Side-chain changes in a minibinder against UPF0102 protein A3H28_01685

The target, from unclassified Acidobacteriota, possibly one domain of the protein: MSGAVLRRQALPPAAQLGRDGEEAAYWHLREKGFIMVERNYRPAGSHTEIDLIGWDGATLVFVEVKTRGPQSPLFPEAAVDQEKERHLIAAAREYRRHAHRLSVPVRFDIVSVLASPGPAGTKMEHFRDAFRETTVAKTAR

The starting 77-residue minibinder: MIKFKLTLEHHGQRVTLYRDEDEKEGLFISFDGVPEGLSKKELRALAENLADALPERAEEIEETYRRLVEAKEEAEQ

Here is the predicted structure of the unmutated complex.
């Protein structure tokens, strides 16, 4: 019938959030006042997926969610390799092109989710402005 | 021509959802008066987020969403 009816959503149970880091990050950002507009966006013909896209005020934010087990030795949690960064920037550019032609501030954030089986539940760190689109070409030798 | 709009405050910022019949895309959001175009999918996501965050305004948000979608679908005929 009509697709004009909204679906009201409530925060999932803590146990579900503990098992799904992307879901946990999504609700965390909503609780912080982000307006979340897209999940798992993949440009046509691309193998790159943007985990979350939302508005932090007037800033359009593209979010990479990194989920770690309790035994992960990897550090620092804010790091994303340069190849991944370039792919995410390209996918974000496609999103902006398809969405609209208006100029808005953009930002790339990382949310690191540490899954924990203990009573403390999922631990989460939000790294704002974790990497940027490079505007200066690097000179290689 | 602007037909329908709704202005809310969300986390200290003024957010306006509206349709401008004179523009190709037609659906817009404004953050403190800075407009951005919207797809119908983005409008739905925004309306759902706002209605969940502002339950006392939810009926108003849902009515505005419905009107904006219907107006855009009519314009696309």
């Amino acid at each position: 019938m009509s697709g004009a009816v909204l679906r009201r959503q409530a925060l999932p149970p803590a146990a579900q959030l503990g098992r799904d880091g992307e879901e946990a990050a999504y609700w965390h950002l909503r609780e912080k006042g982000f307006i979340m507009v897209e999940r798992n966006y993949r440009p046509a013909g691309s193998h790159t997926e943007i985990d979350l896209i939302g508005w932090d005020g007037a800033t359009l934010v593209f979010v990479e969610v990194k989920t770690r087990g309790p035994q992960s030795p990897l550090f620092p949690e804010a790091a994303v390799d340069q190849e991944k960064e370039r792919h995410l920037i390209a996918a974000a550019r496609e999103y902006r092109r398809h969405a609209h032609r208006l100029s808005v501030p953009v930002r790339f954030d990382i949310v690191s989710v540490l899954a924990s089986p203990g009573p403390a539940g999922t631990k989460m760190e939000h790294f704002r402005d974790a990497f940027r689109e490079t505007t200066v070409a690097k000179t290689a030798r | 021509m602007i037909k329908f709009k709704l202005t809310l405050e969300h986390h200290g910022q003024r957010v306006t959802l509206y349709r401008d019949e004179d523009e190709k895309e037609g659906l817009f959001i404004s953050f403190d008066g800075v407009p951005e175009g919207l797809s119908k999918k983005e409008l739905r996501a925004l309306a759902e987020n706002l209605a969940d965050a502002l339950p006392e305004r939810a009926e108003e948000i849902e009515e505005t969403y419905r009107r904006l979608v219907e107006a855009k679908e009519e314009a696309e005929q």

The site centres on target strand residues I35, M36, V37 and W55, with nearby loops, R30 and the N-terminal segment. The binder's first helix lies across target I35 and V37 and reaches L6 and R8. Its strands meet target I35 and W55, and its second helix meets target A4 and L6.

All structures and outcomes here come from computed models of the interface, not from binding measurements. Each variant is made from, and compared with, the incumbent, the best design so far. Changes always refer to binder residues.

Q: Binder H11 touches target G33, and binder Y65 rests against target A4 and L6. What follows from H11M with Y65F?

A: Predicted affinity decreases. The variant cannot be placed reliably on the target, so its contacts are unknown. Both changes remove hydrogen-bonding groups, but either could be responsible.

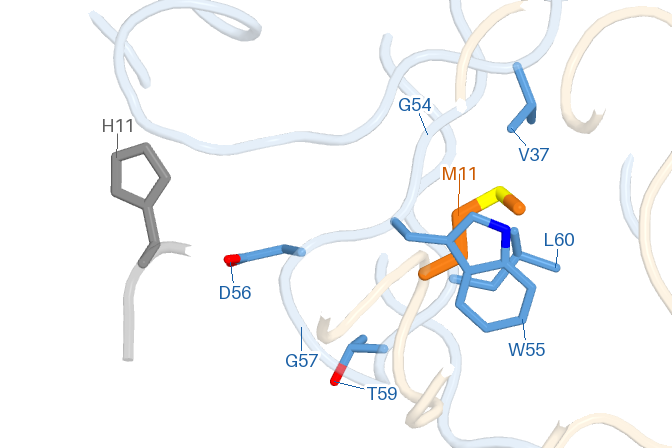
H11M overlaid on the incumbent's pose near target W55 and G57, with the old side chain gray, the new one orange and target residues blue. Only one of the repeated predictions is pictured each time, with dashes for its possible hydrogen bonds; the text goes by what most predictions agree on, which may be fewer bonds.

Q: Binder A47, in the first helix, shares target L6 with binder Y65. How do A47P and Y65H fare?

A: They are expected to reduce affinity, and no dependable pose emerges. Proline may disrupt the helix, and histidine would offer the target leucine a smaller, more polar ring.

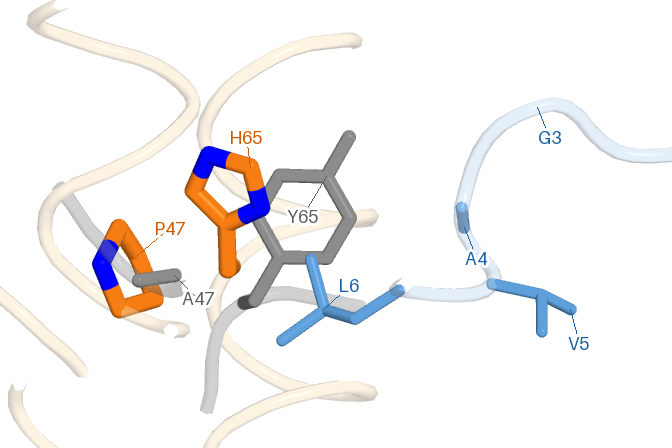
Y65H and A47P on the incumbent's pose, with target A4 and L6.

Q: Binder P35 has no stable target contact, and binder A51 grazes target R8. What do P35S and A51M do?

A: Predicted affinity falls, with the binding mode unresolved. Serine might loosen the fourth strand, or methionine might crowd the arginine.

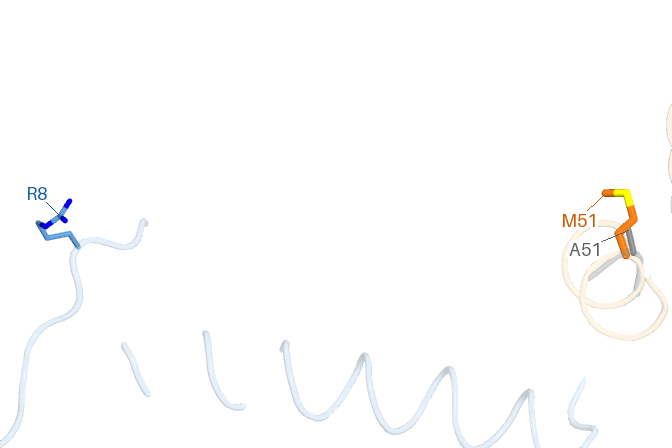
A51M beside target R8.

Q: Binder H10 hydrogen-bonds to the backbone of target G33 and touches I35, while binder E25 has no regular partner. What about H10E with E25Q?

A: The pair is expected to reduce affinity. Its placement is uncertain, but a carboxylate would plausibly suit nonpolar target I35 less well than a ring does.

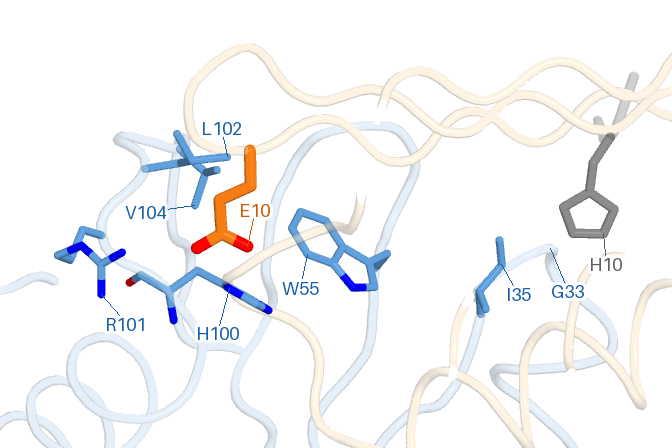
H10E on the incumbent's pose, with target G33 and I35.

Q: Suppose E25L alters that same loop residue, while A47M replaces the alanine against target L6. What happens?

A: Predicted affinity decreases, and the new contacts cannot be assigned. Methionine may be too long for a space that alanine fits, although the loop change could also contribute.

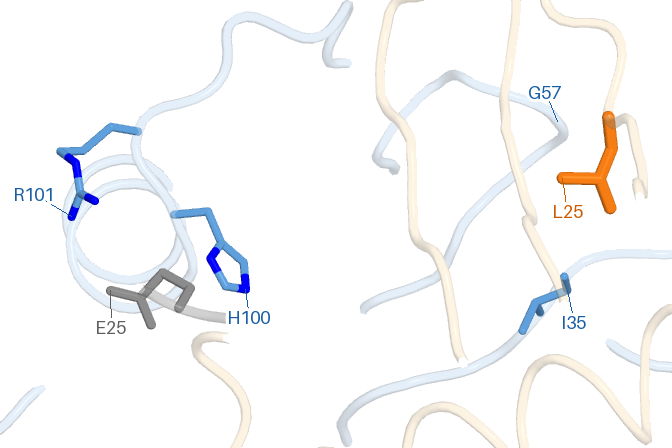
E25L on the incumbent's pose, with target H100 and R101.

Q: Binder H11 meets target G33, and binder E42 hydrogen-bonds to target Y95. What is the effect of H11S with E42M?

A: The variant is expected to reduce affinity and has no trustworthy pose. Methionine cannot match glutamate as a hydrogen-bond acceptor, and serine may fall short of the target glycine.

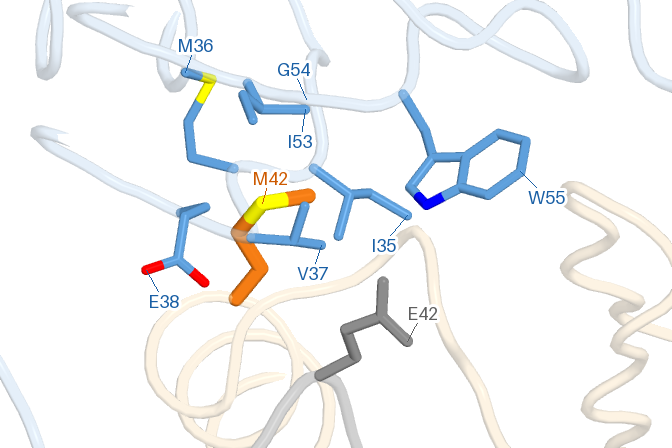
E42M on the incumbent's pose, with target V37, E38 and W55.

Q: Binder loop residue L38 makes no lasting contact, whereas binder A47 touches target L6. How does L38Y with A47V compare?

A: Predicted affinity is lower, so the starting design remains the incumbent. No reliable contacts explain this, though branched valine is generally less comfortable in a helix than alanine.

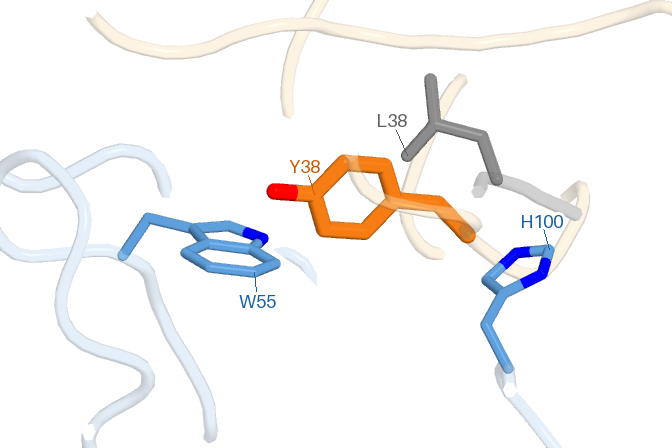
L38Y on the incumbent's pose, with target W55 and H100.

Q: Binder F31 lies against target W55, G57 and A58, and binder L50 brushes target I35. What comes of F31E with L50A?

A: These changes are expected to reduce affinity. The complex is poorly defined, but both remove nonpolar surface facing a largely nonpolar patch, a likely cost.

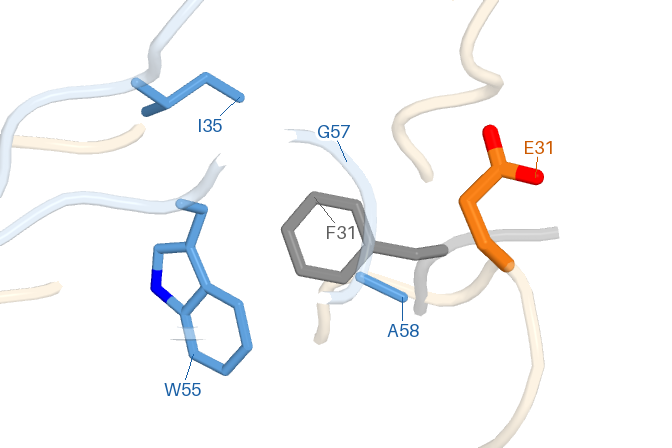
F31E on the incumbent's pose, with target I35, W55, G57 and A58.

Q: Binder E36, in the fourth strand, touches target W55 and V104, while binder S39 has no consistent contact. What do E36A and S39T bring?

A: Predicted affinity increases greatly, and this variant becomes the incumbent. The binder shifts: its A36 stays against target W55, and its T39 just reaches target H98. Binder E42 now nestles against target Y95, and binder L50 against target I35. Removing a charge from nonpolar surroundings may let the binder settle more snugly, though neither change is tested alone.

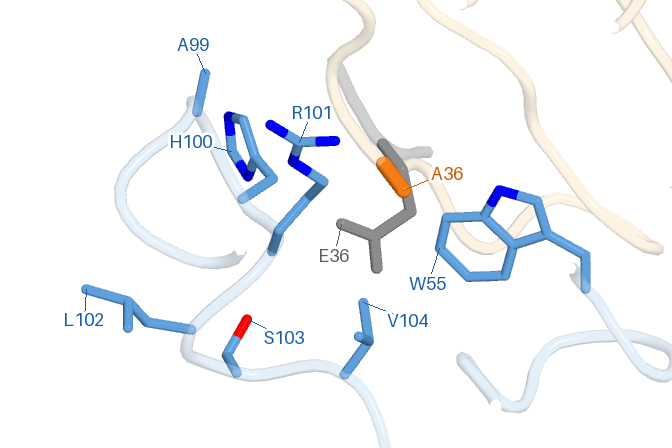
E36A with target W55 and the stretch from A99 to V104.

Q: In this incumbent, binder F28 touches target H100, and binder F31 covers target I35, W55, G57 and A58. What about F28Y with F31R?

A: Predicted affinity decreases sharply, and no clear pose remains. Like glutamate earlier, arginine at binder position 31 may be a poor match for the nonpolar patch, although each comes with a second change.

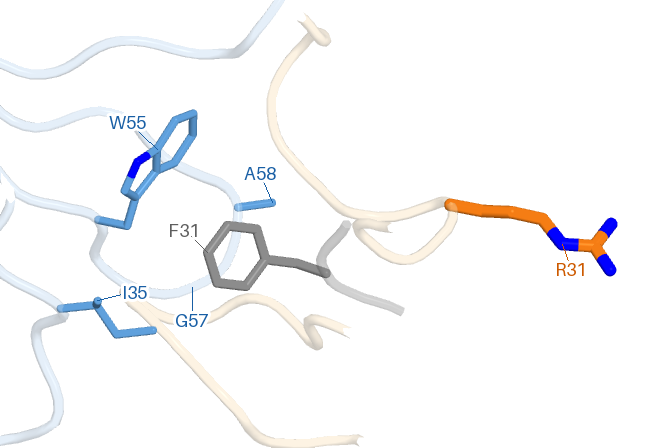
F31R on the incumbent's pose, with target I35, W55, G57 and A58.

Q: Binder A36 touches target W55, while binder E42 hydrogen-bonds to target Y95 and forms a salt bridge with R101. How do A36L and E42P fare?

A: They are expected to reduce affinity greatly, leaving the placement uncertain. Proline cannot make those polar contacts and may distort the helix, while leucine may overfill alanine's space.

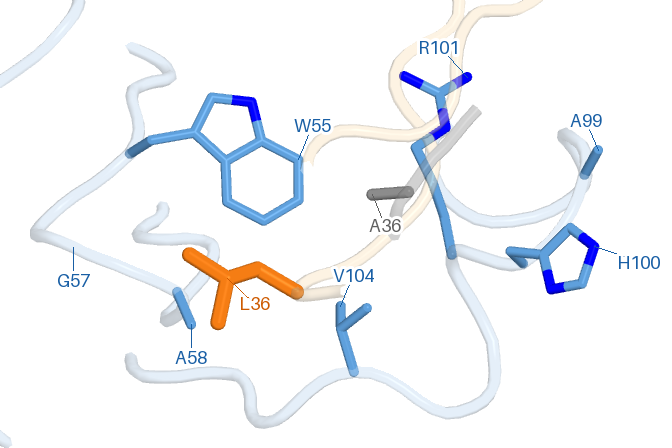
A36L on the incumbent's pose, with target W55, R101 and V104.

Q: Binder E25 now lies against target H98 and A99. What happens when E25W accompanies A36Y, at the position facing target W55?

A: A large decrease in predicted affinity follows, without a credible pose. Either bulky ring could obstruct the fit, consistent with binder position 36 preferring a small residue.

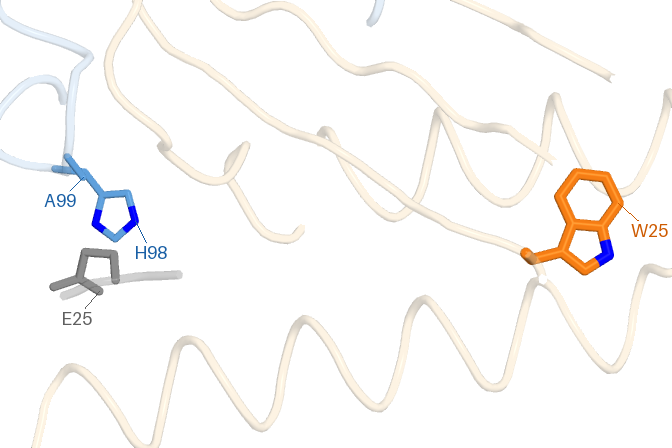
E25W on the incumbent's pose, with target H98 and A99.

Q: Binder H10 touches target G33 and I35. Binder N49 sits against target I35 and hydrogen-bonds to target R30 and the M36 backbone. What do H10A and N49F do?

A: Predicted affinity drops steeply, and the new contacts are unknown. Phenylalanine cannot replace the amide's hydrogen bonds, and alanine probably covers less of target I35.

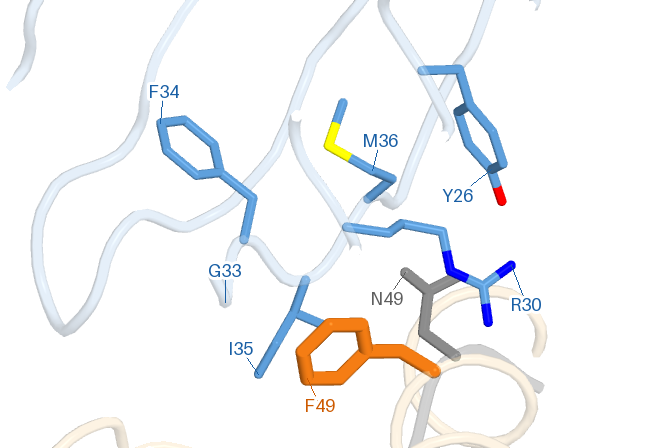
N49F on the incumbent's pose, with target R30, I35 and M36.

Q: At the same two positions flanking target I35, what is the result of the polar changes H10S and N49E?

A: They too are expected to reduce affinity greatly, with no settled pose. Glutamate lacks asparagine's hydrogen-bond donor, which the target backbone may require. Both variants also lose binder H10, however, so the cause remains open.

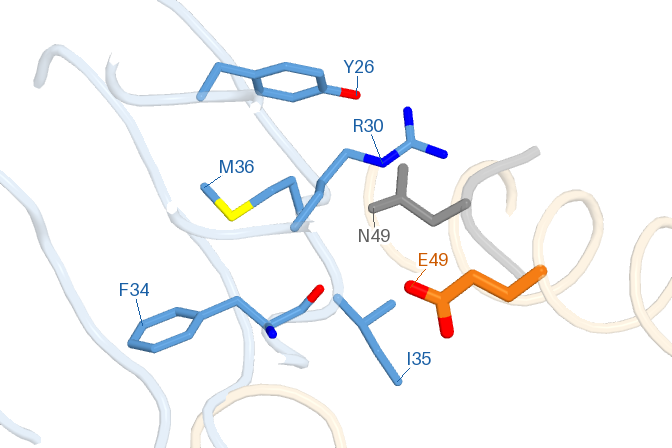
N49E on the incumbent's pose, with target Y26, R30 and M36.

Q: The backbone of binder L38 hydrogen-bonds to target H98, and binder E42 engages target Y95 and R101. What follows from L38F with E42R?

A: Predicted affinity decreases greatly. The geometry is unreliable, but the charge reversal would plausibly turn attraction to target R101 into repulsion. The phenylalanine's share is unknown.

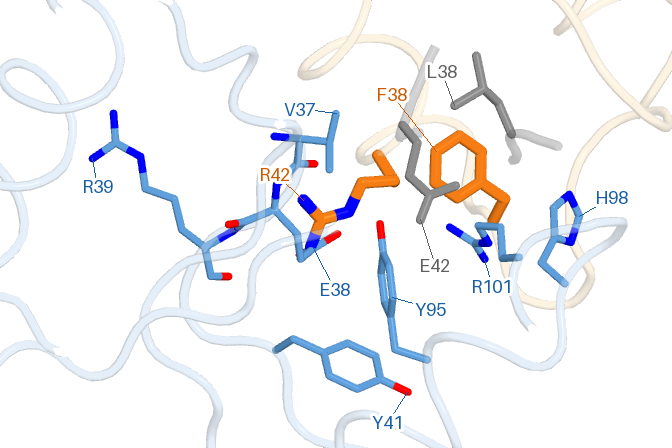
E42R and L38F on the incumbent's pose, with target Y95, H98 and R101.

Q: Binder L46 rests on target I35 and V37, while binder V69, in the second helix, has no persistent contact. How do L46V and V69Y compare?

A: They are expected to enhance affinity, and the variant becomes the incumbent. Binder V46 keeps only target I35, while binder Y69 reaches target G3 and A4. Hydrogen bonds appear between the binder G37 backbone and target R101, and between binder R44 and the target V5 backbone, although R44 also nears the like-charged target R7. Wider coverage of the target's N-terminal segment may explain the gain, but the two changes cannot be separated.

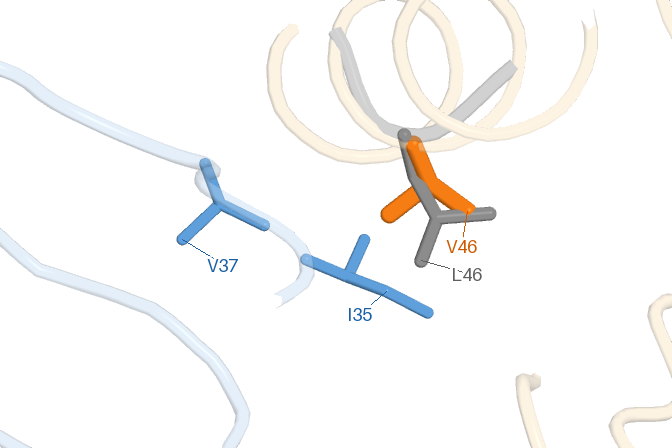
L46V with target I35 and V37, the previous binder overlaid on the new pose.

Q: Binder L38 now skims target W55, A99 and R101, and binder R44 holds the target V5 backbone near R7. What about L38R with R44Q?

A: Predicted affinity falls sharply, and neither new side chain can be placed with confidence. Arginine at binder position 38 might repel target R101. The shorter glutamine might lose the backbone bond even as it relieves repulsion.

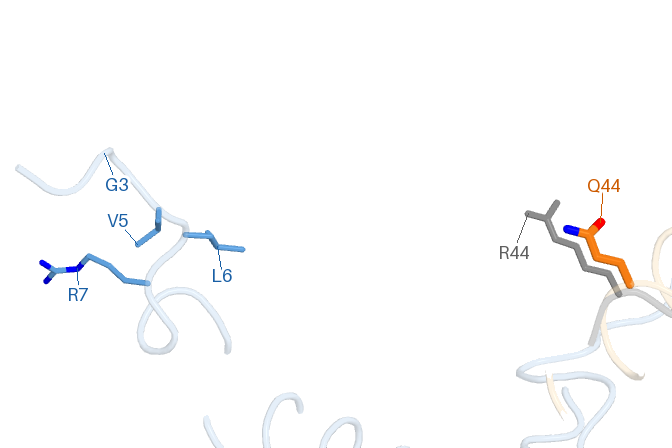
R44Q with target V5, L6 and R7.

Q: Binder D52 forms salt bridges with target R8 and R30 and hydrogen-bonds to the Q9 backbone. Binder Y69 touches target G3 and A4. What do D52S and Y69I do?

A: Predicted affinity is essentially unchanged, and the incumbent stays. Binder S52 hydrogen-bonds to target R30, binder I69 has no stable contact, and binder E48 lets go of target L6 and R7. Binder R44 no longer sits close to target R7, which may offset some losses, but the contacts do not fully explain the tie.

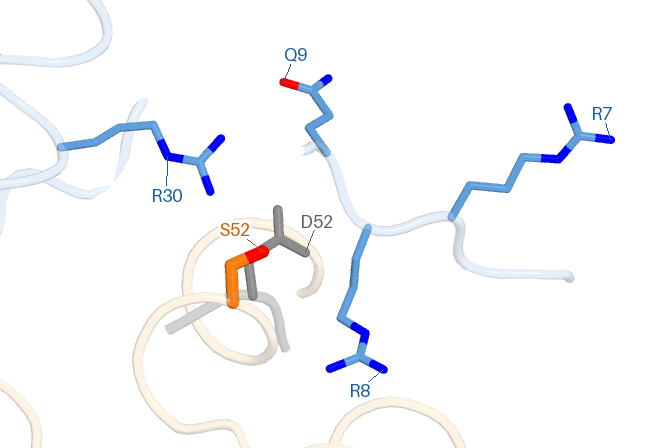
D52S with target R7, R8, Q9 and R30.

The best design overall carries E36A, S39T, L46V and V69Y, with a confidently modelled interface and far higher predicted affinity than the start: MIKFKLTLEHHGQRVTLYRDEDEKEGLFISFDGVPAGLTKKELRAVAENLADALPERAEEIEETYRRLYEAKEEAEQ

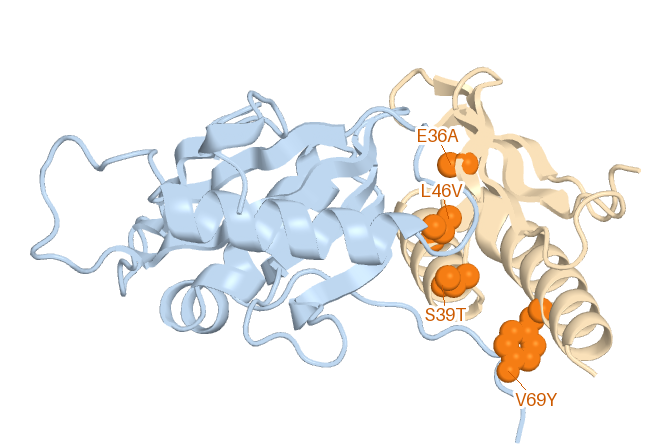
The final complex, with the target pale blue, the binder pale orange and side chains that differ from the start as orange spheres.

Because the changes come in pairs, the preferences of single positions are inferences. Over target I35, V37 and W55, the predictions favor a nonpolar binder surface: phenylalanine at 31, a small residue at 36 and aliphatic side chains at 46 and 50, with H10 alongside. Along the target's N-terminal segment, they favor binder A47 and Y65 against L6. Binder Y69 extends that coverage, though it and the D52 salt bridges can be given up together at little predicted cost.

Among polar contacts, the predictions favor an acid at binder 42 for target Y95 and R101, asparagine at binder 49 for the target M36 backbone, and possibly arginine at binder 44 for the target V5 backbone. On the binder, they argue against charge at 31, bulk at 36 or 47, aromatic residues or arginine at 38, and proline at 42 or 47 in the first helix.